Q: The target is a DUF190 domain-containing protein from Gammaproteobacteria, possibly a single domain of it.

Target sequence: MKRETVSVVRIYLRESEHLLHRIEKLLREEGKVAGLTVLRAVEGFTGQGEKHSAFLLDLSLDLPLVIEFFDSPERVEQLLALLTAHFDLPHIITWSADRVSA

Starting nanobody, numbered sequentially along the chain: QVQLQESGGGLVQPGGSLRLSCAASGFTFSKAVMRWYRQAPGEEREFVAFIVGEENVTNYADSVKGRFTISRDNGKNTLYLQMNSLKPEDTAVYFCVATRKGKPSSWGQGTQVTVSS

A model of the two together, with the target as the first chain:
């Protein structure tokens, strides 16, 4: 078993076809991330924002999303610099984790 | 309003070097993400390198890492690409690209680089 330290990134945002697509494209093409996962929330809110739910009267394209990826800590720093220079992303969290591989 | 003008392309032999420049105006240069893209005939545009932030954080496509160096001079509003150890596969039109936060990217007209014996 091999353990590698990685940084995991989660970006919390409201769905927008242009924003999600632009972030994915940037990470794939310029960040060269090996992969990322988009999680679609059933419901969510920010402390100062409107509540967003798939079950409200209008299934808005503004549904809560989480973009998650991980890479080495150095690579994550580079990717965060790129992302924050392109987009206003006020809800990014990171944490340290171990990637286990054979 | 955004203006990007590339220069420094040309014909060079394999193993040679070129330095591309991109003169920029119409925006706050030091705050933009500056990058180089390239496009070979019949192919899609391909990321080459970016430079961003006050500390000049950079990243490179794997195919050019170690051979190309992106840099900029904020006092002259100029982006550079130093290309060393050039290979035939580096043949392409090279584009200067600027992205201001929250805005679509702006593209220069491109400069041709040809690596041939």

A: All structures and binding effects here are model predictions, not experimental measurements.

Q: What happens with Phe29 to Val and Met34 to Leu in the nanobody's CDR1?

A: The design is about as likely to bind as the start, by the model. Neither position keeps a steady contact with the target before or after. The start remains the running best.

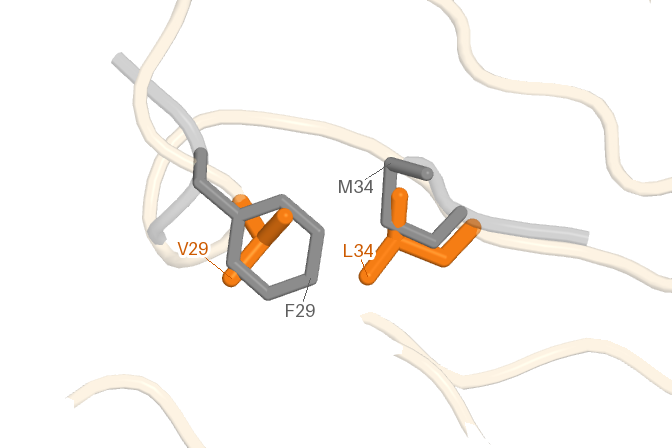
Phe29 to Val and Met34 to Leu, with old side chains gray and new ones orange; target residues, blue in close-ups, are too distant to appear here. Throughout, dashed lines are the polar contacts of just the one model drawn; some don't hold up in repeat predictions, and the text doesn't count them.

Q: What about Phe50 to Ser, in CDR2?

A: The model makes this design less likely to bind. Phe50 packs against the target's Leu82, and a small polar serine probably cannot cover that hydrophobic side chain. The mutant has no reliable placement on the target.

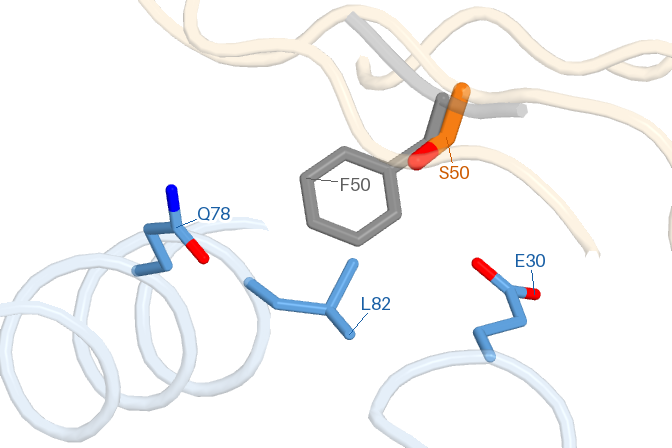
Phe50 to Ser beside the target's Glu30, Gln78 and Leu82.

Q: And Arg35 to Tyr, Phe50 to Tyr, Asn59 to Asp and Lys101 to Ile?

A: Binding is less likely, by the model. In CDR1, Arg35 forms a salt bridge with the target's Glu30 and a hydrogen bond with its His86. Tyrosine cannot supply that charge, but with four mutations and an uncertain pose, none can be singled out.

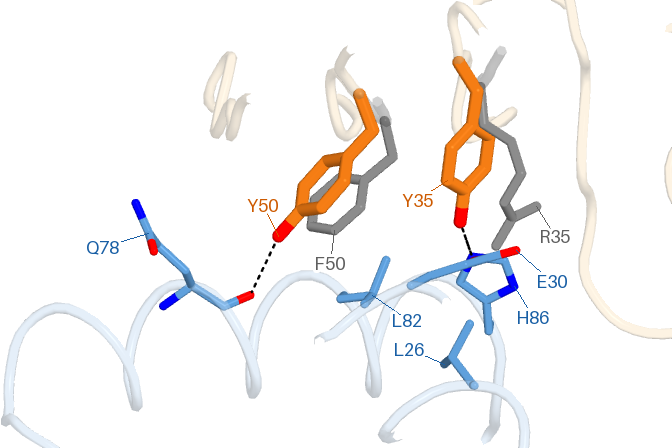
Arg35 to Tyr and Phe50 to Tyr near the target's Glu30, Leu82 and His86.

Q: How does Lys101 to Arg fare, in CDR3?

A: The predicted chance of binding is about unchanged, so the start stays. Lys101 lies against the target's Phe87 and Asp88. Arginine is also long and positive, which may explain the tolerance, though its own contacts are unresolved.

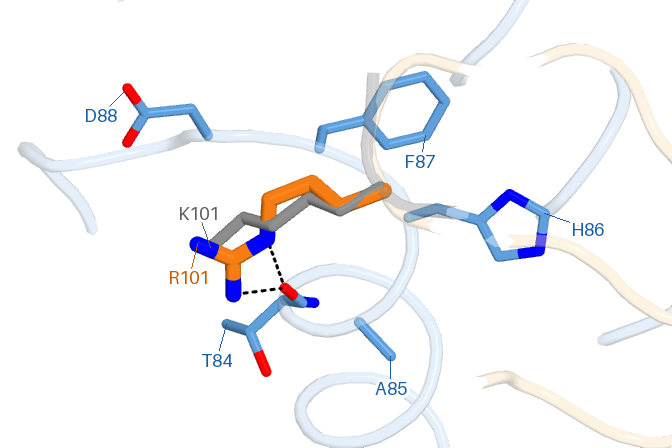
Lys101 to Arg near the target's Phe87 and Asp88.

Q: What of Val33 to Thr, Phe50 to Leu, Lys101 to Asn and Gly102 to His?

A: Together they make binding less likely in the model. All four alter contact residues: CDR1's Val33, for instance, rests on the target's Ala85 and His86, and Gly102 makes a backbone hydrogen bond with that histidine. No clear pose emerges to show which change matters.

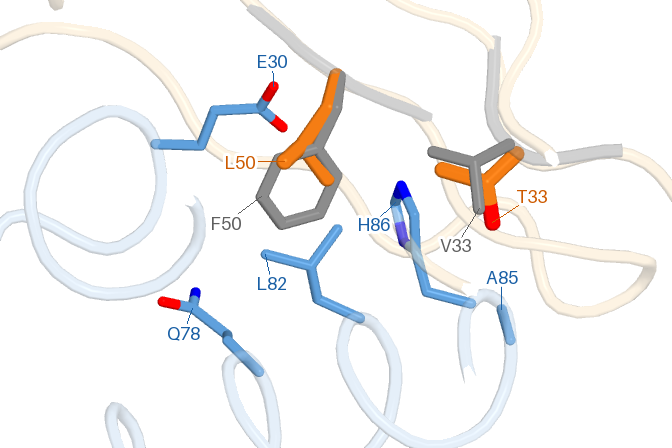
Phe50 to Leu and Val33 to Thr, overlaid on the earlier pose near the target's Leu82, Ala85 and His86.

Q: And Val33 to Thr, Arg35 to Phe, Asn59 to Pro and Lys103 to Arg?

A: By the model, this design is less likely to bind, and its placement is uncertain. Phenylalanine cannot form Arg35's salt bridge, and proline cannot donate Asn59's hydrogen bond to the backbone of the target's Glu30. Either loss could contribute, while Lys103 has no steady contact to lose.

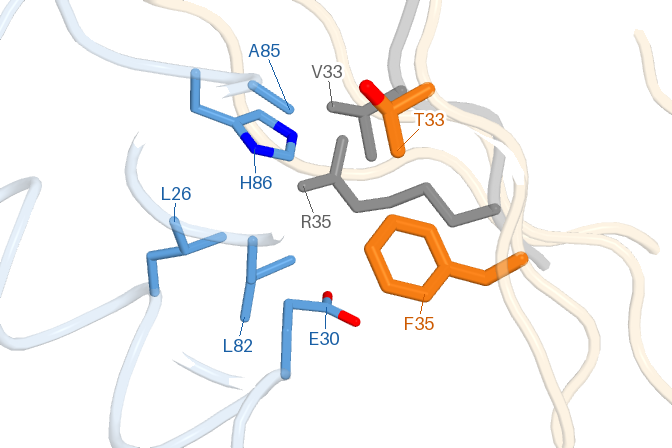
Arg35 to Phe and Val33 to Thr near the target's Glu30, Ala85 and His86.

Q: What do Val33 to Asn and Val52 to Tyr do?

A: They leave the nanobody less likely to bind, by the model. The valines sit against the target's helix, Val33 at Ala85 and His86, and CDR2's Val52 at Ala81. Polarity at one or bulk at the other may disturb that fit, but the new pose is unreliable.

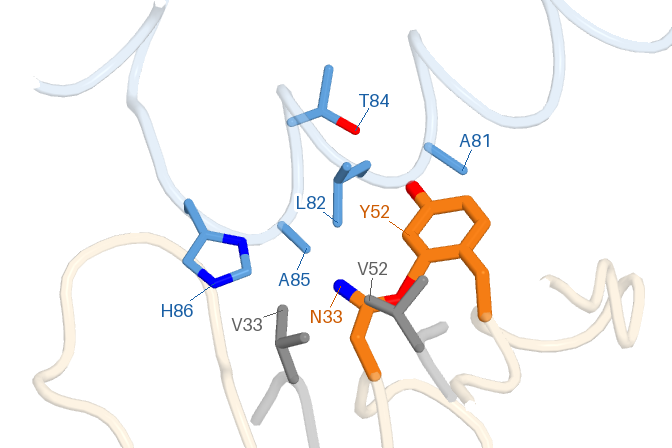
Val52 to Tyr and Val33 to Asn near the target's Ala81, Ala85 and His86.

Q: How about Phe50 to Trp?

A: The model rates it less likely to bind and finds no settled pose. Since both serine and tryptophan fall short, the space beside the target's Leu82 seems to suit phenylalanine's particular size and shape.

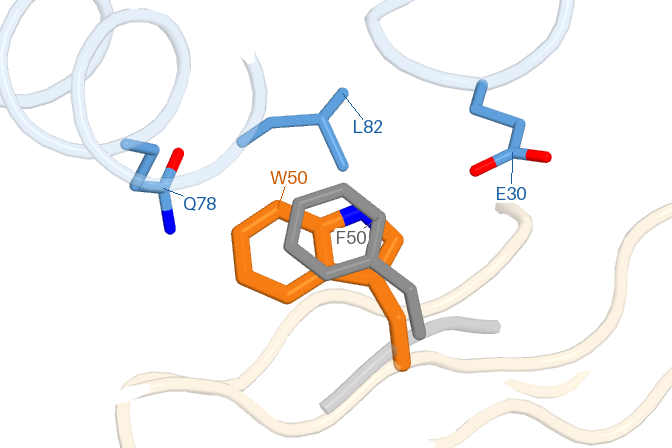
Phe50 to Trp beside the target's Glu30, Gln78 and Leu82.

Q: What about Asn59 to Asp with Gly102 to Asn?

A: This design is more likely to bind, by the model, and becomes the running best. In CDR2, Asp59 trades the hydrogen bond to the target's Glu30 backbone for salt bridges with its Lys32 and Arg75, and packs against its Gln78. Asn102 keeps the backbone bond to the target's His86 and adds a hydrogen bond to its Asp88.

The nanobody's framework also engages the target's Lys32, through Tyr60's backbone and a salt bridge from Asp62, although this brings its own positive Lys65 close. Charge pairing plausibly helps, but the two mutations cannot be credited separately.

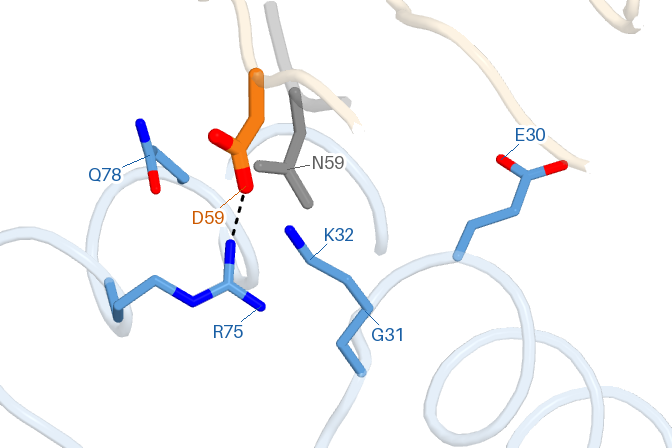
Asn59 to Asp near the target's Glu30, Lys32, Arg75 and Gln78.

Q: On that design, what does Arg35 to Lys do?

A: It makes binding far more likely, by the model, and is carried forward. Lysine keeps arginine's packing and salt bridge with the target's Glu30 and the hydrogen bond to its His86. Elsewhere, the nanobody's Asn102 now bonds to the backbone of the target's Asp88. The slimmer side chain may fit better, but such similar contacts do not explain so large a gain.

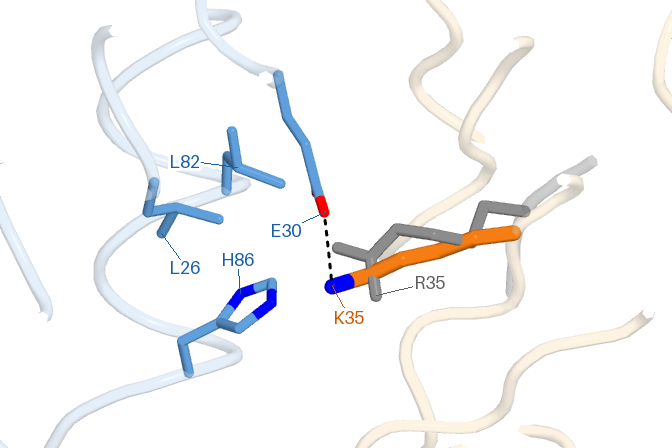
Arg35 to Lys near the target's Leu26, Glu30, Leu82 and His86.

Q: And Phe50 to Met with Thr99 to Tyr?

A: Against the running best, the model finds this far less likely to bind. Methionine removes the ring from the target's Leu82, while tyrosine adds bulk where CDR3's Thr99 meets the target's His86. Either could be responsible, and the pose is unresolved.

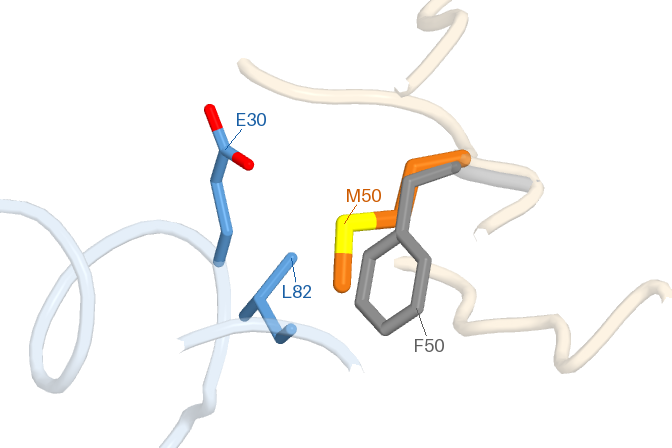
Phe50 to Met, overlaid on the earlier pose near the target's Glu30 and Leu82.

Q: What comes of Lys101 to Ser and Asn102 to Tyr?

A: Binding becomes far less likely, by the model. In the running best, Lys101 bonds to the backbone of the target's Thr84 and lies along its Ala85, Phe87 and Asp88. Serine makes only a hydrogen bond to that alanine's backbone. Tyr102 packs against the target's Phe87 and Asp88 and bonds to the latter, but loses the backbone pairing with its His86. The new contacts apparently cannot make up for the old.

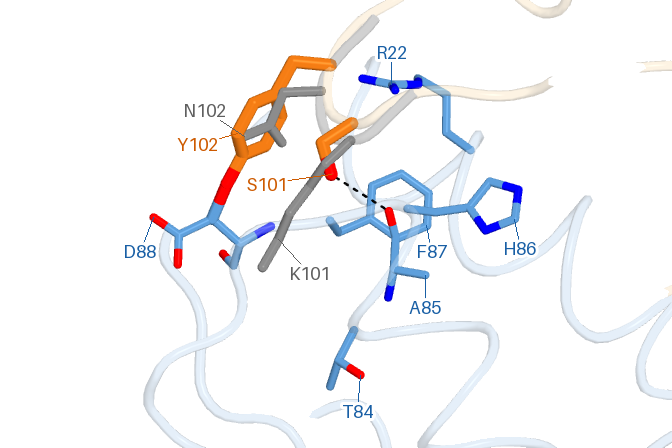
Lys101 to Ser and Asn102 to Tyr near the target's Thr84, His86, Phe87 and Asp88.

Q: How does Phe50 to Ala fare?

A: Far less likely to bind is the model's verdict, with no dependable pose. A lone methyl group probably leaves a gap where the ring meets the target's Leu82.

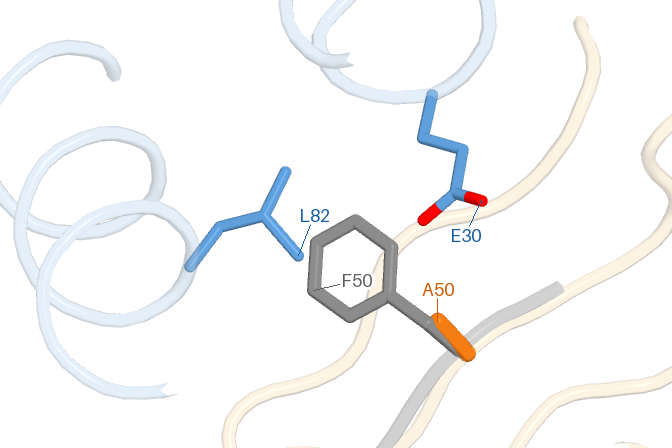
Phe50 to Ala, overlaid on the earlier pose near the target's Glu30 and Leu82.

Q: What about Val57 to Asp, Asp59 to Tyr, Arg100 to Phe and Lys101 to Leu?

A: The design is far less likely to bind, by the model. It removes the charge behind Asp59's salt bridges and the amine of Lys101, and puts an acid where Val57 packs on the target's Gln78 and Ala81. Arg100 only grazes the target's Ala85. Without a clear pose, these effects cannot be separated.

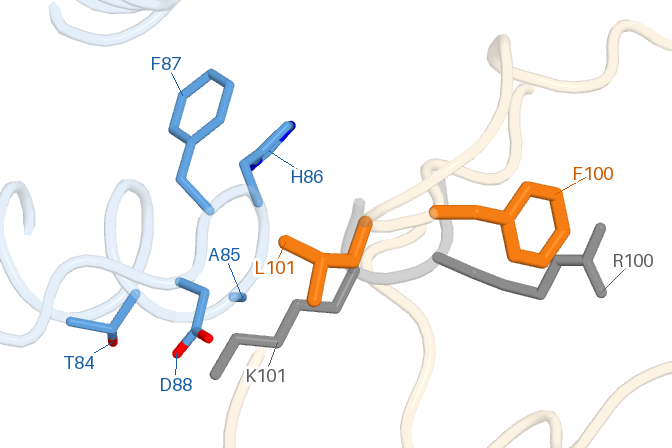
Lys101 to Leu and Arg100 to Phe, overlaid on the earlier pose near the target's Thr84, Ala85, Phe87 and Asp88.

Q: And Val52 to Leu, Glu54 to Pro, Val57 to Ile and Thr99 to Ser?

A: The model makes this design more likely to bind, and it takes over as the running best. Leu52 reaches the target's Leu82 as well as Ala81, extending the hydrophobic contact. Ile57 and Ser99 only brush the target's Ala81 and His86 respectively, and position 54 still has no steady contact. The nanobody's Thr58 also loses a backbone hydrogen bond to the target's Gln78. Leu52 is a plausible source of the gain, but it is not tested alone.

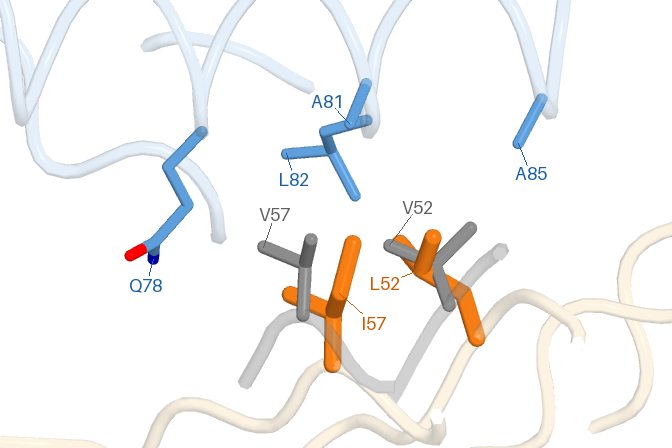
Val52 to Leu and Val57 to Ile near the target's Gln78, Ala81 and Leu82.

Q: What happens with Leu52 to Asp and Arg100 to Lys?

A: The pair is far less likely to bind, by the model, and cannot be placed reliably. Arg100 is only marginally in contact, so the likelier cause is the charge introduced against the target's nonpolar Ala81 and Leu82.

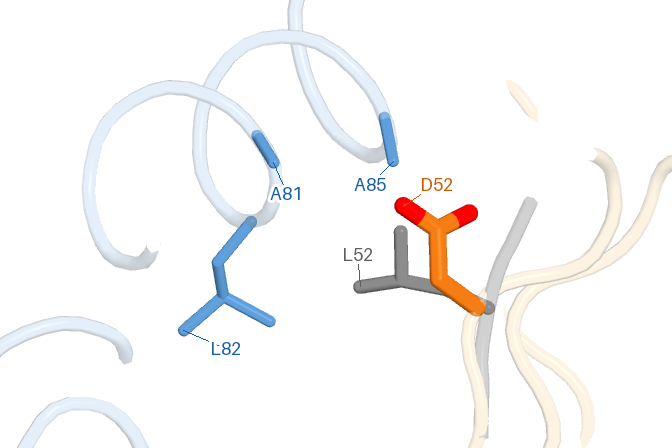
Leu52 to Asp, overlaid on the earlier pose near the target's Ala81, Leu82 and Ala85.

Q: And Phe50 to Leu with Asn102 to Thr?

A: By the model, binding is far less likely. In the running best, Phe50 packs against the target's Glu30 and Leu82, while Asn102 bonds to the backbone of its His86 and Asp88. Leucine lacks the flat ring and threonine branches close to the backbone, so either may spoil the fit. The new pose is uncertain.

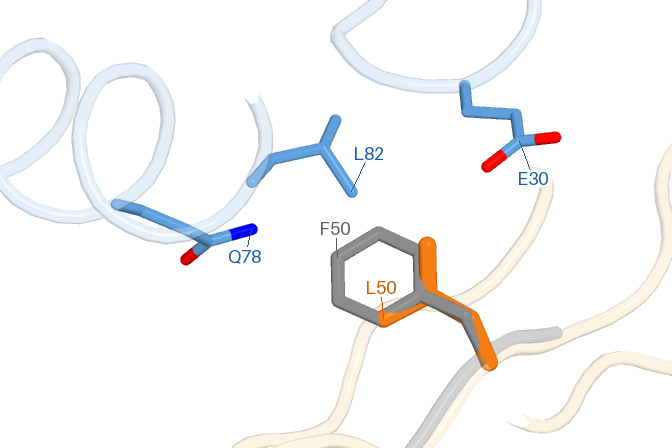
Phe50 to Leu, overlaid on the earlier pose near the target's Glu30, Gln78 and Leu82.

Q: Which design is best overall?

A: The one carrying Arg35 to Lys, Val52 to Leu, Glu54 to Pro, Val57 to Ile, Asn59 to Asp, Thr99 to Ser and Gly102 to Asn. It is far more likely to bind than the start, by the model, and its interface is predicted with moderate confidence.

Its sequence: QVQLQESGGGLVQPGGSLRLSCAASGFTFSKAVMKWYRQAPGEEREFVAFILGPENITDYADSVKGRFTISRDNGKNTLYLQMNSLKPEDTAVYFCVASRKNKPSSWGQGTQVTVSS

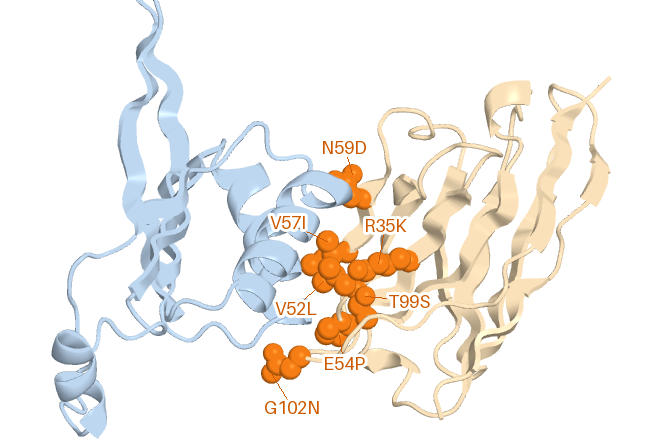
The whole final complex, with the target pale blue, the nanobody pale orange and side chains that differ from the start as orange spheres.

Q: What does this target want from a binder?

A: The predictions favor a hydrophobic center with matched charges beside it. The nanobody's Phe50, Leu52 and Val33 cover the target's Ala81, Leu82, Ala85 and His86. Position 35 does best with lysine, which bridges the target's Glu30 and His86, while framework Tyr37 and Phe47 also meet that glutamate. Aspartates at 59 and 62 pair with the target's Lys32. In CDR3, the predictions favor a long positive side chain at 101 and asparagine at 102, along the target's His86 to Asp88.

They disfavor replacing Phe50, since every design that does so fares worse. On the less certain evidence of combined mutations, they also disfavor aromatic rings at 35, an acid or bulky ring at 52, polar residues at 33, and removing the charge at 101.